The target is a putative gamma-glutamylcyclotransferase from Acetobacteraceae.

Target sequence: MRVFLYGTLLDPRVLAARAGRHGLRGVPAILPGWRRVALRGQPYPTLLRARCHSVHGLVVTLAGAPLRRLHAYEGAAYRLRPVRLRLSRGRLAALAWIAHPALAAAGSPWRTLP

Starting antibody Fv, numbered sequentially along each chain: VH: EVQLVQSGAEVKKPGSSVKVSCKASGGTFESLYSSWVRQAPGQGLEWMGGIIPEVGLANYAQKFQGRVTITADESTSTAYMELSSLRSEDTAVYYCARLLESGLDVHYSWGQGTLVTVSS VL: NFMLTQPHSVSESPGKTVTISCTRSSGSIRREAVYWYQQRPGSAPTTVIYRNNIRPSGVPDRFSGSIDSSSNSASLTISGLKTEDEADYYCQSREEGSNIYVFGGGTKLTVL

The predicted pose of the binder on its target:
């Protein structure tokens, strides 16, 4: 399963620790038509549809126990949703952890924790 | 409005098992999280465990590890909790608490509770 | 492994404002969402705040939630107190990076 990372899991130390696996390689990718925002009342990110915006991140291949551990880290607010990515050499279908739009702070671009 | 309806009260003998159901109704919902909470007489709320149905990921409080199993049936919008090796101290009201989504909103709802009495 | 500490009881007069605290013993209050539940005597709990400060549909806007990083705590604030607000209130949060949840000990609100 290919998964697009756009938030806290972009840190390779966090990714390895939470997946329980070293050596997970991410490939740079762009998600057009979306923007990254904070969750309402929390400093963690989600995505909202947004024409003429794009999100930069990494795509990784995940399966089995690493995928389940990362889903536990993301928590119950997020679901895996299909997205279409652009890479340097083409397009790629992937999944991303996206919260329900009702949980998004539409006016609050996501920033890392201070 | 979402309604969570739990199965009825049960009287059980020590050493037996109980399985409580929790069905969501009042619309079309996708289950994000289903959890089980108990309350012994005169006591506070105690988290037992929960499940993320999308990936079948269940987690349990240490106290109940090995005695509790939480499952979900997405086709019927029903969550289940089974507690084995019952003791008198397991006498409590058992609640489901579930996070559900519909098209425009997210619901965090509680069932009415199920009294389980364990006595010899 | 963490605890959520709430005052055992609070009281206030109708029409006034009360704040119920919920202090997290380890890890940051900012990292994991806080939920608040109301339980009237003989009734099932209901959710009054989820994810720190979001009111479910049907919860009056006089209920609000907040967090404070300096005291590592969350607060439920009820303004314009009514006699029907007399209940037990519980906070809840999860262990960092997992799906293990913990309730606070509960707070009995008396409206005098």
């Amino acid at each position: 399963m290919r998964v697009f990372l756009y938030g806290t899991l972009l840190d390779p130390r966090v990714l390895a620790a939470r997946a329980g696996r070293h050596g997970l390689r991410g490939v740079p990718a762009i998600l057009p038509g979306w923007r990254r925002v904070a969750l309402r009342g929390q400093p963690y990110p989600t995505l909202l549809r947004a024409r003429c915006h794009s999100v930069h991140g990494l795509v990784v291949t995940l399966a089995g126990a690493p995928l389940r551990r990362l889903h536990a880290y993301e928590g119950a607010a997020y679901r895996l949703r299909p997205v279409r990515l652009r890479l340097s050499r083409g397009r790629l279908a992937a999944l991303a952890w996206i919260a329900h739009p009702a949980l998004a702070a539409a006016g609050s671009p996501w920033r890392t924790l201070p | 409005e979402v309604q969570l309806v739990q199965s009825g009260a049960e009287v059980k003998k020590p050493g037996s098992s109980v399985k409580v159901s929790c069905k969501a109704s009042g619309g079309t919902f996708e289950s994000l999280y289903s959890s089980w909470v108990r309350q012994a007489p005169g006591q506070g709320l105690e988290w037992m465990g929960g499940i993320i149905p999308e990936v079948g990921l269940a987690n349990y409080a240490q106290k109940f590890q090995g005695r509790v199993t939480i499952t979900a049936d997405e086709s019927t919008s029903t969550a289940y909790m089974e507690l084995s090796s019952l003791r008198s101290e397991d006498t409590a009201v058992y609640y489901c608490a579930r996070l559900l989504e519909s098209g425009l909103d997210v619901h965090y709802s509680w069932g009415q509770g199920t009294l389980v009495t364990v006595s010899s | 492994n963490f605890m959520l500490t709430q005052p055992h009881s609070v009281s206030e007069s109708p029409g006034k404002t009360v704040t119920i605290s919920c202090t997290r013993s380890s890890g940051s209050i900012r990292r994991e969402a806080v939920y608040w539940y109301q339980q009237r005597p003989g009734s099932a709990p209901t959710t009054v705040i989820y994810r720190n400060n979001i009111r479910p549909s049907g919860v009056p806007d006089r209920f609000s939630g907040s967090i404070d990083s300096s005291s590592n705590s969350a607060s439920l604030t009820i303004s314009g107190l009514k006699t029907e607000d007399e209940a037990d209130y519980y906070c809840q949060s999860r262990e960092e990076g997992s799906n293990i949840y913990v309730f606070g000990g509960g707070t009995k609100l008396t409206v005098l």

All structures and binding outcomes described here are a model's predictions, not measurements.

The first mutant changes light asparagine 53 to arginine, at a CDR-L2 position that only grazes target Gly41. The substitution is predicted to be neutral, and the starting design remains the current lead. The arginine rests against Gly41, and light Asn99 settles against target Ala72, but these closer contacts apparently add little.

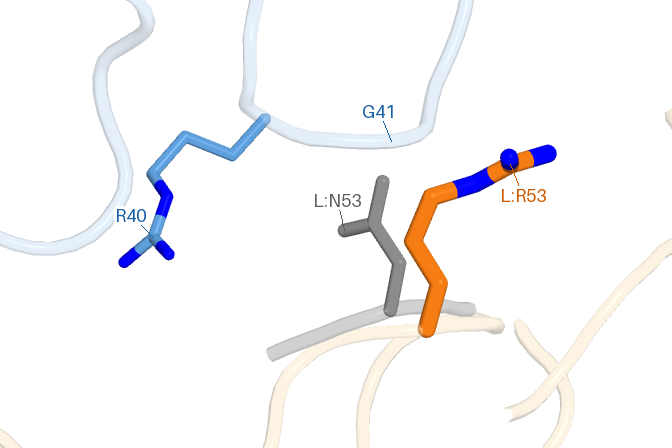
Light asparagine 53 (gray) to arginine (orange), with target Arg40 and Gly41 (blue). The close-ups each come from a single predicted structure, whose polar contacts are dashed; the text counts only contacts that most of the models share.

The next mutant combines heavy isoleucine 52 to threonine in CDR-H2 with light glutamate 32 to asparagine in CDR-L1. The isoleucine lies at the edge of target His71, Gly75 and Ala76, and the glutamate brushes target Gln42. The pair is inferior to the current lead by the score. No reliable pose emerges, and the effects of the two substitutions cannot be separated.

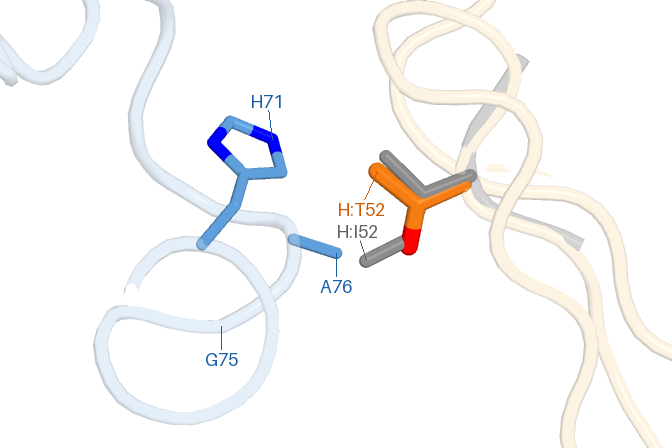
Heavy isoleucine 52 to threonine, with target His71, Gly75 and Ala76.

Heavy valine 55 to serine replaces a CDR-H2 side chain that packs against target His71. By the model, this mutant is far less likely to bind. It cannot be placed on the target with confidence, which suggests that a small hydroxyl side chain is a poor replacement for nonpolar contact with the histidine.

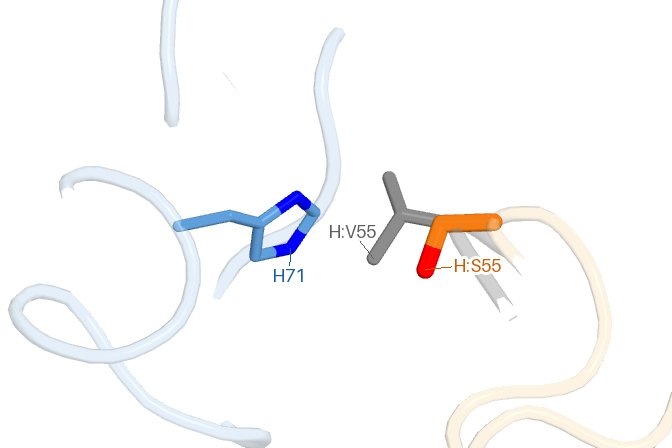
Heavy valine 55 to serine, overlaid on the earlier pose beside target His71.

In the same loop, heavy glutamate 54 to lysine reverses a charge. The glutamate lies against target Arg79, forms a salt bridge with it and hydrogen bonds to the backbone of target Leu80. The substitution is predicted to be strongly deleterious. The binding mode becomes uncertain, plausibly because lysine repels Arg79 and its side chain cannot accept a hydrogen bond.

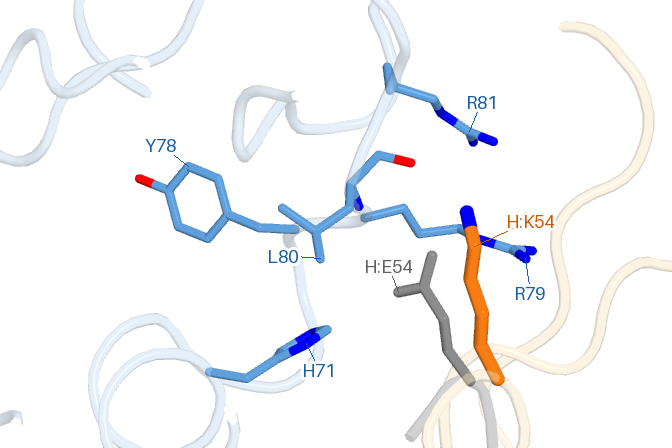
Heavy glutamate 54 to lysine, overlaid on the earlier pose near target Arg79, Leu80 and Arg81.

Heavy leucine 104 to histidine alters a CDR-H3 residue in marginal contact with target His100 and Ala102. The mutant is about as likely to bind as the current lead, by the model, and is not retained. Histidine stays equally peripheral, so the interface probably depends little on this side chain.

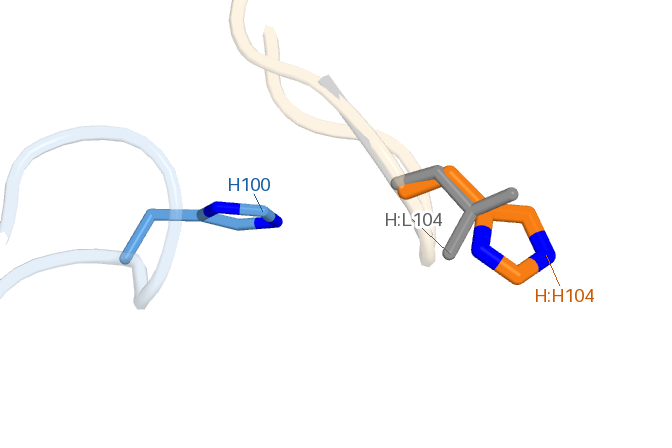
Heavy leucine 104 to histidine, with target His100.

In CDR-L3, light glutamate 96 to serine removes a charge just within reach of target Arg18. The predicted effect is neutral, leaving the current lead unchanged. Serine makes a similarly faint contact, suggesting that the opposite charges were too loosely paired to matter.

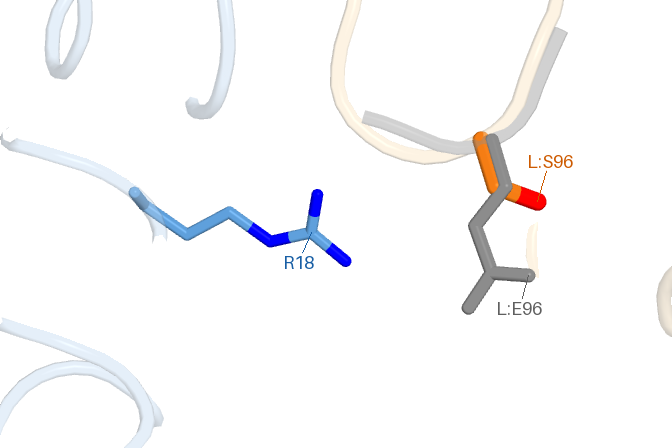
Light glutamate 96 to serine, with target Arg18.

Heavy glutamate 54 to valine and heavy valine 55 to histidine are then tested together. The original residues engage target Arg79 and Leu80, and target His71, respectively. This mutant is far inferior by the score and yields no dependable pose. Valine cannot supply the side-chain hydrogen bond to Leu80, and histidine may crowd His71, although neither explanation is tested alone.

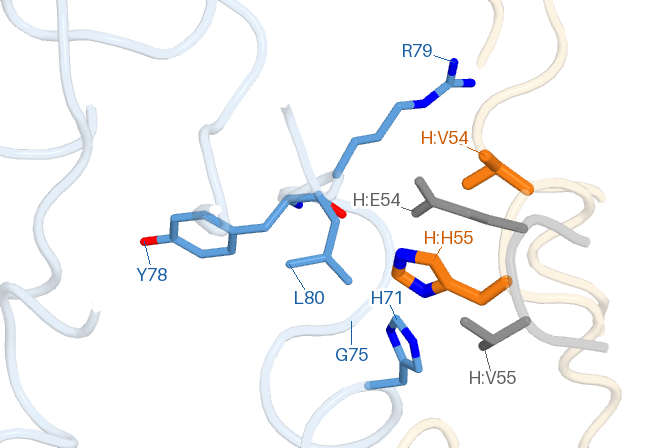
Heavy glutamate 54 to valine and valine 55 to histidine, with target His71, Arg79 and Leu80.

Light asparagine 99 to methionine changes a CDR-L3 residue that skims target Ala72, Gly75 and Ala76. The model rates this mutant more likely to bind, and it becomes the current lead. Methionine packs against the whole patch. Its long, flexible, nonpolar side chain probably suits an alanine and glycine surface better than a short amide does.

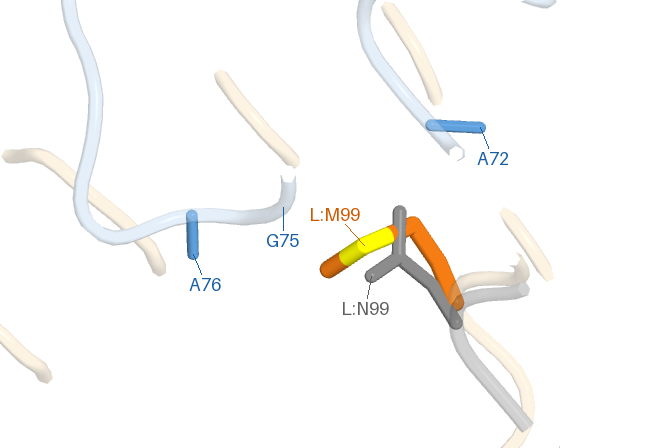
Light asparagine 99 to methionine, with target Ala72, Gly75 and Ala76.

On this background, heavy isoleucine 52 to leucine reshapes a side chain that now rests on target His71. The two designs are comparable by the score, and isoleucine is kept. Leucine contacts target Ala76 instead, apparently exchanging one packing interaction for another of similar value.

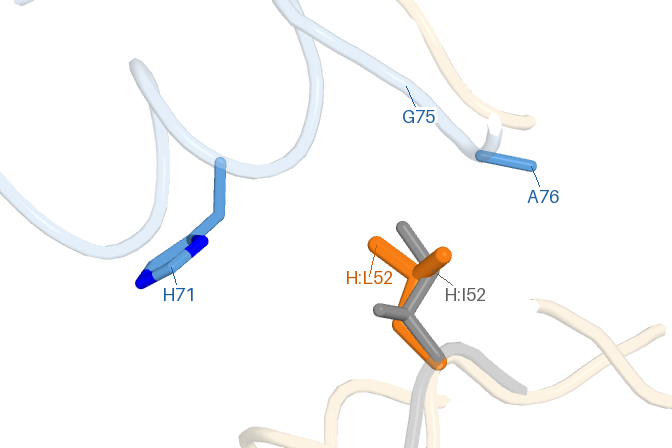
Heavy isoleucine 52 to leucine, with target His71, Gly75 and Ala76.

Light arginine 94 to tyrosine replaces a CDR-L3 residue that hydrogen bonds to the backbone of target Ala72 and Tyr73. Binding is far less likely, by the model, and no well-defined complex is obtained. Arginine probably donates to exposed carbonyls near the end of the target helix, an arrangement that a rigid, uncharged phenol would struggle to reproduce.

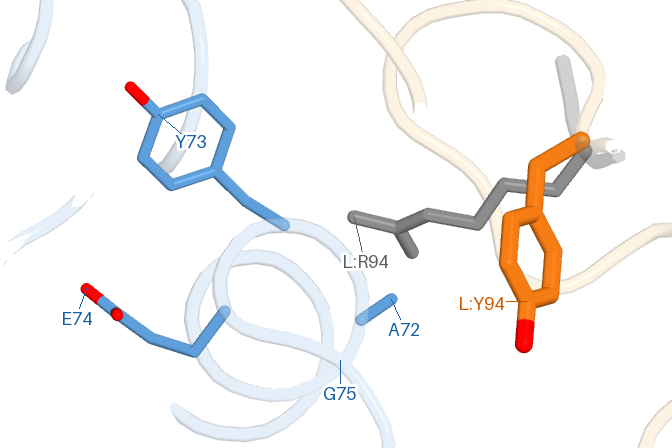
Light arginine 94 to tyrosine, overlaid on the earlier pose near target Ala72 and Tyr73.

Heavy glutamate 54 to glutamine neutralizes the residue that forms a salt bridge with target Arg79, packs against Arg79 and Leu80, and hydrogen bonds to the Leu80 backbone. The substitution is predicted to be strongly beneficial and joins light Met99 in the current lead. Glutamine preserves the packing and hydrogen bond without the salt bridge. Heavy Glu101 also loses its salt bridge to Arg79, while heavy Val55 gains contact with target Arg68 and the heavy Gly103 backbone bonds to target His100. Taken with the lysine and valine mutants, this suggests that shape and hydrogen bonding matter more here than negative charge. An amide may be easier to bury, but the contacts do not fully explain the size of the gain.

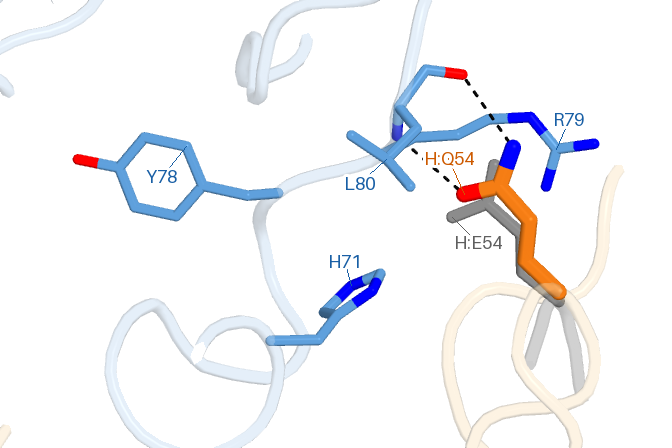
Heavy glutamate 54 to glutamine, with target His71, Tyr78, Arg79 and Leu80.

Another mutant pairs heavy glycine 56 to aspartate in CDR-H2 with heavy leucine 99 to methionine in CDR-H3. The glycine scarcely reaches target Arg68, and the leucine sits on target Ala76. The mutant is superior by the score, so both substitutions are carried forward. Aspartate remains marginal to Arg68, methionine covers target Ala77 as well as Ala76, and the heavy Ser31 backbone gains a hydrogen bond to target Arg79. Broader packing, longer-range attraction to Arg68 or both could be responsible.

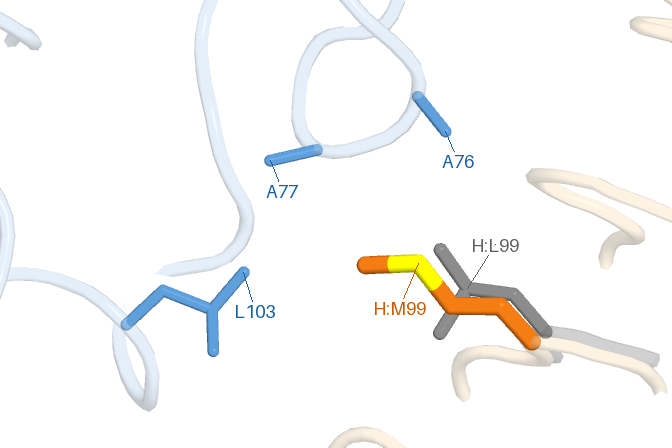
Heavy leucine 99 to methionine, with target Ala76, Ala77 and Leu103.

Heavy leucine 32 to methionine in CDR-H1 is combined with light alanine 33 to methionine in CDR-L1. The leucine leans on target Arg79, and the alanine grazes target Gln42. Together they are predicted to be deleterious, and neither is kept. Heavy Met32 shifts to target Ala77, light Met33 packs against Gln42, and heavy Glu101 regains its salt bridge to Arg79. However, heavy Val55 and Leu57 lose contact with target Arg68. The lost packing may outweigh the additions, though neither substitution can be singled out.

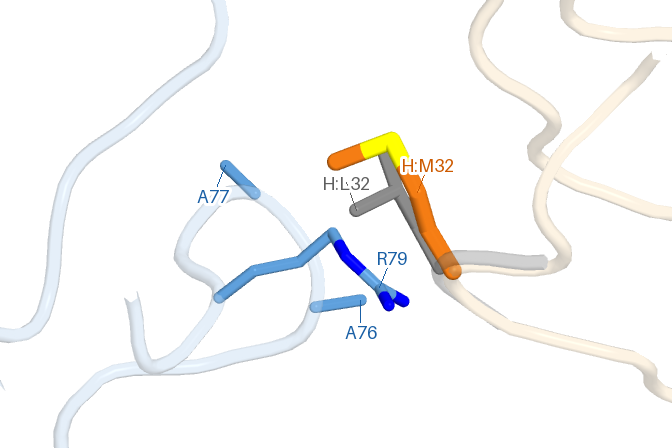
Heavy leucine 32 to methionine, with target Ala76, Ala77 and Arg79.

Light arginine 30 to asparagine shortens a CDR-L1 residue on the fringe of target Gln42 and Pro43. By the score the mutant is roughly equivalent to the current lead, which stands. Asparagine makes no consistent target contact, and the hydrogen bond from heavy Ser31 to target Arg79 disappears, implying that neither interaction contributes much.

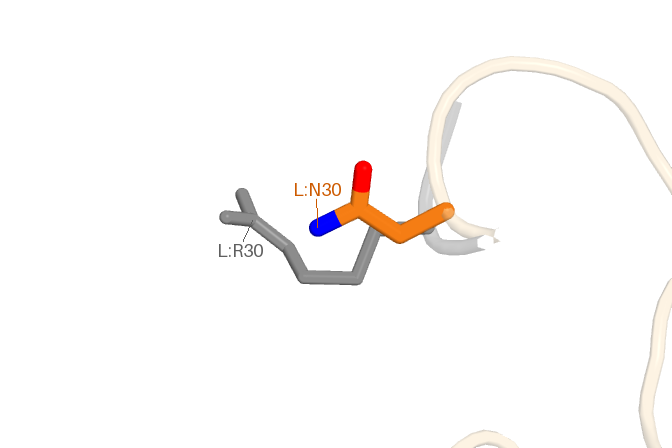
Light arginine 30 to asparagine, with no target residue close enough to draw.

Heavy glutamate 101 to phenylalanine replaces a CDR-H3 residue that now forms a salt bridge with target Arg81 and lies against target His100. The model finds this mutant far less likely to bind, and glutamate stays. The ring contacts target His100 and Leu103, but the salt bridge is gone. Heavy Ser31, Val55 and Met99 also lose their respective contacts with target Arg79, Arg68 and Ala77. A bulky, uncharged ring may both forfeit attraction to the nearby arginines and unsettle the other heavy loops.

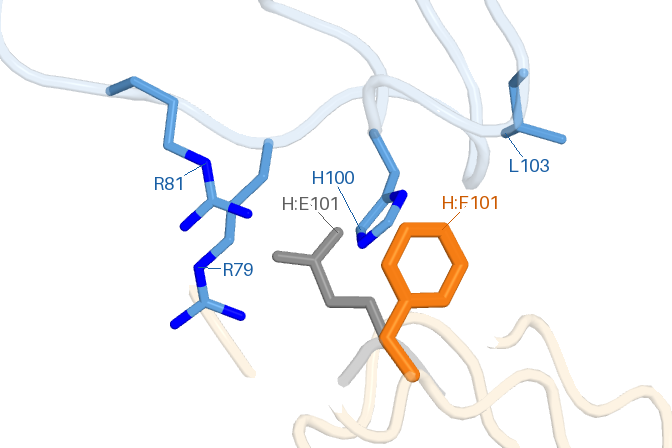
Heavy glutamate 101 to phenylalanine, with target Arg79, Arg81, His100 and Leu103.

The best design overall carries light asparagine 99 to methionine, heavy glutamate 54 to glutamine, heavy glycine 56 to aspartate and heavy leucine 99 to methionine. It is far superior to the start by the score, and its interface is predicted with confidence.

Final sequence: VH: EVQLVQSGAEVKKPGSSVKVSCKASGGTFESLYSSWVRQAPGQGLEWMGGIIPQVDLANYAQKFQGRVTITADESTSTAYMELSSLRSEDTAVYYCARMLESGLDVHYSWGQGTLVTVSS VL: NFMLTQPHSVSESPGKTVTISCTRSSGSIRREAVYWYQQRPGSAPTTVIYRNNIRPSGVPDRFSGSIDSSSNSASLTISGLKTEDEADYYCQSREEGSMIYVFGGGTKLTVL

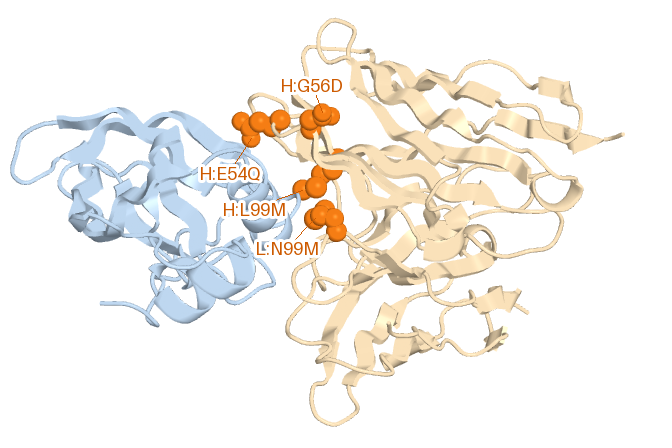
The final complex, with the target in pale blue, the binder in pale orange and side chains that differ from the start as orange spheres.

Against this target, the predictions favor nonpolar coverage of the surface from His71 to Ala77. Methionine at light 99 and valine at heavy 55 have the clearest support, while methionine at heavy 99 is favored only as tested, alongside aspartate at heavy 56. They also favor hydrogen bonds to the target backbone, from arginine at light 94 to Ala72 and Tyr73 and from neutral glutamine at heavy 54 to Leu80, along with glutamate at heavy 101 near target Arg81. The modelled interface further includes heavy CDR-H1 against target Arg79, CDR-H3 against target His100 and Leu103, and light CDR-L1 and CDR-L2 along the target loop from Arg40 to Tyr44.

The predictions disfavor lysine at heavy 54, a small polar residue at heavy 55, and the aromatic replacements tested at light 94 and heavy 101. The substitutions at peripheral light 30, 53 and 96 and heavy 104 are expected to do little for binding.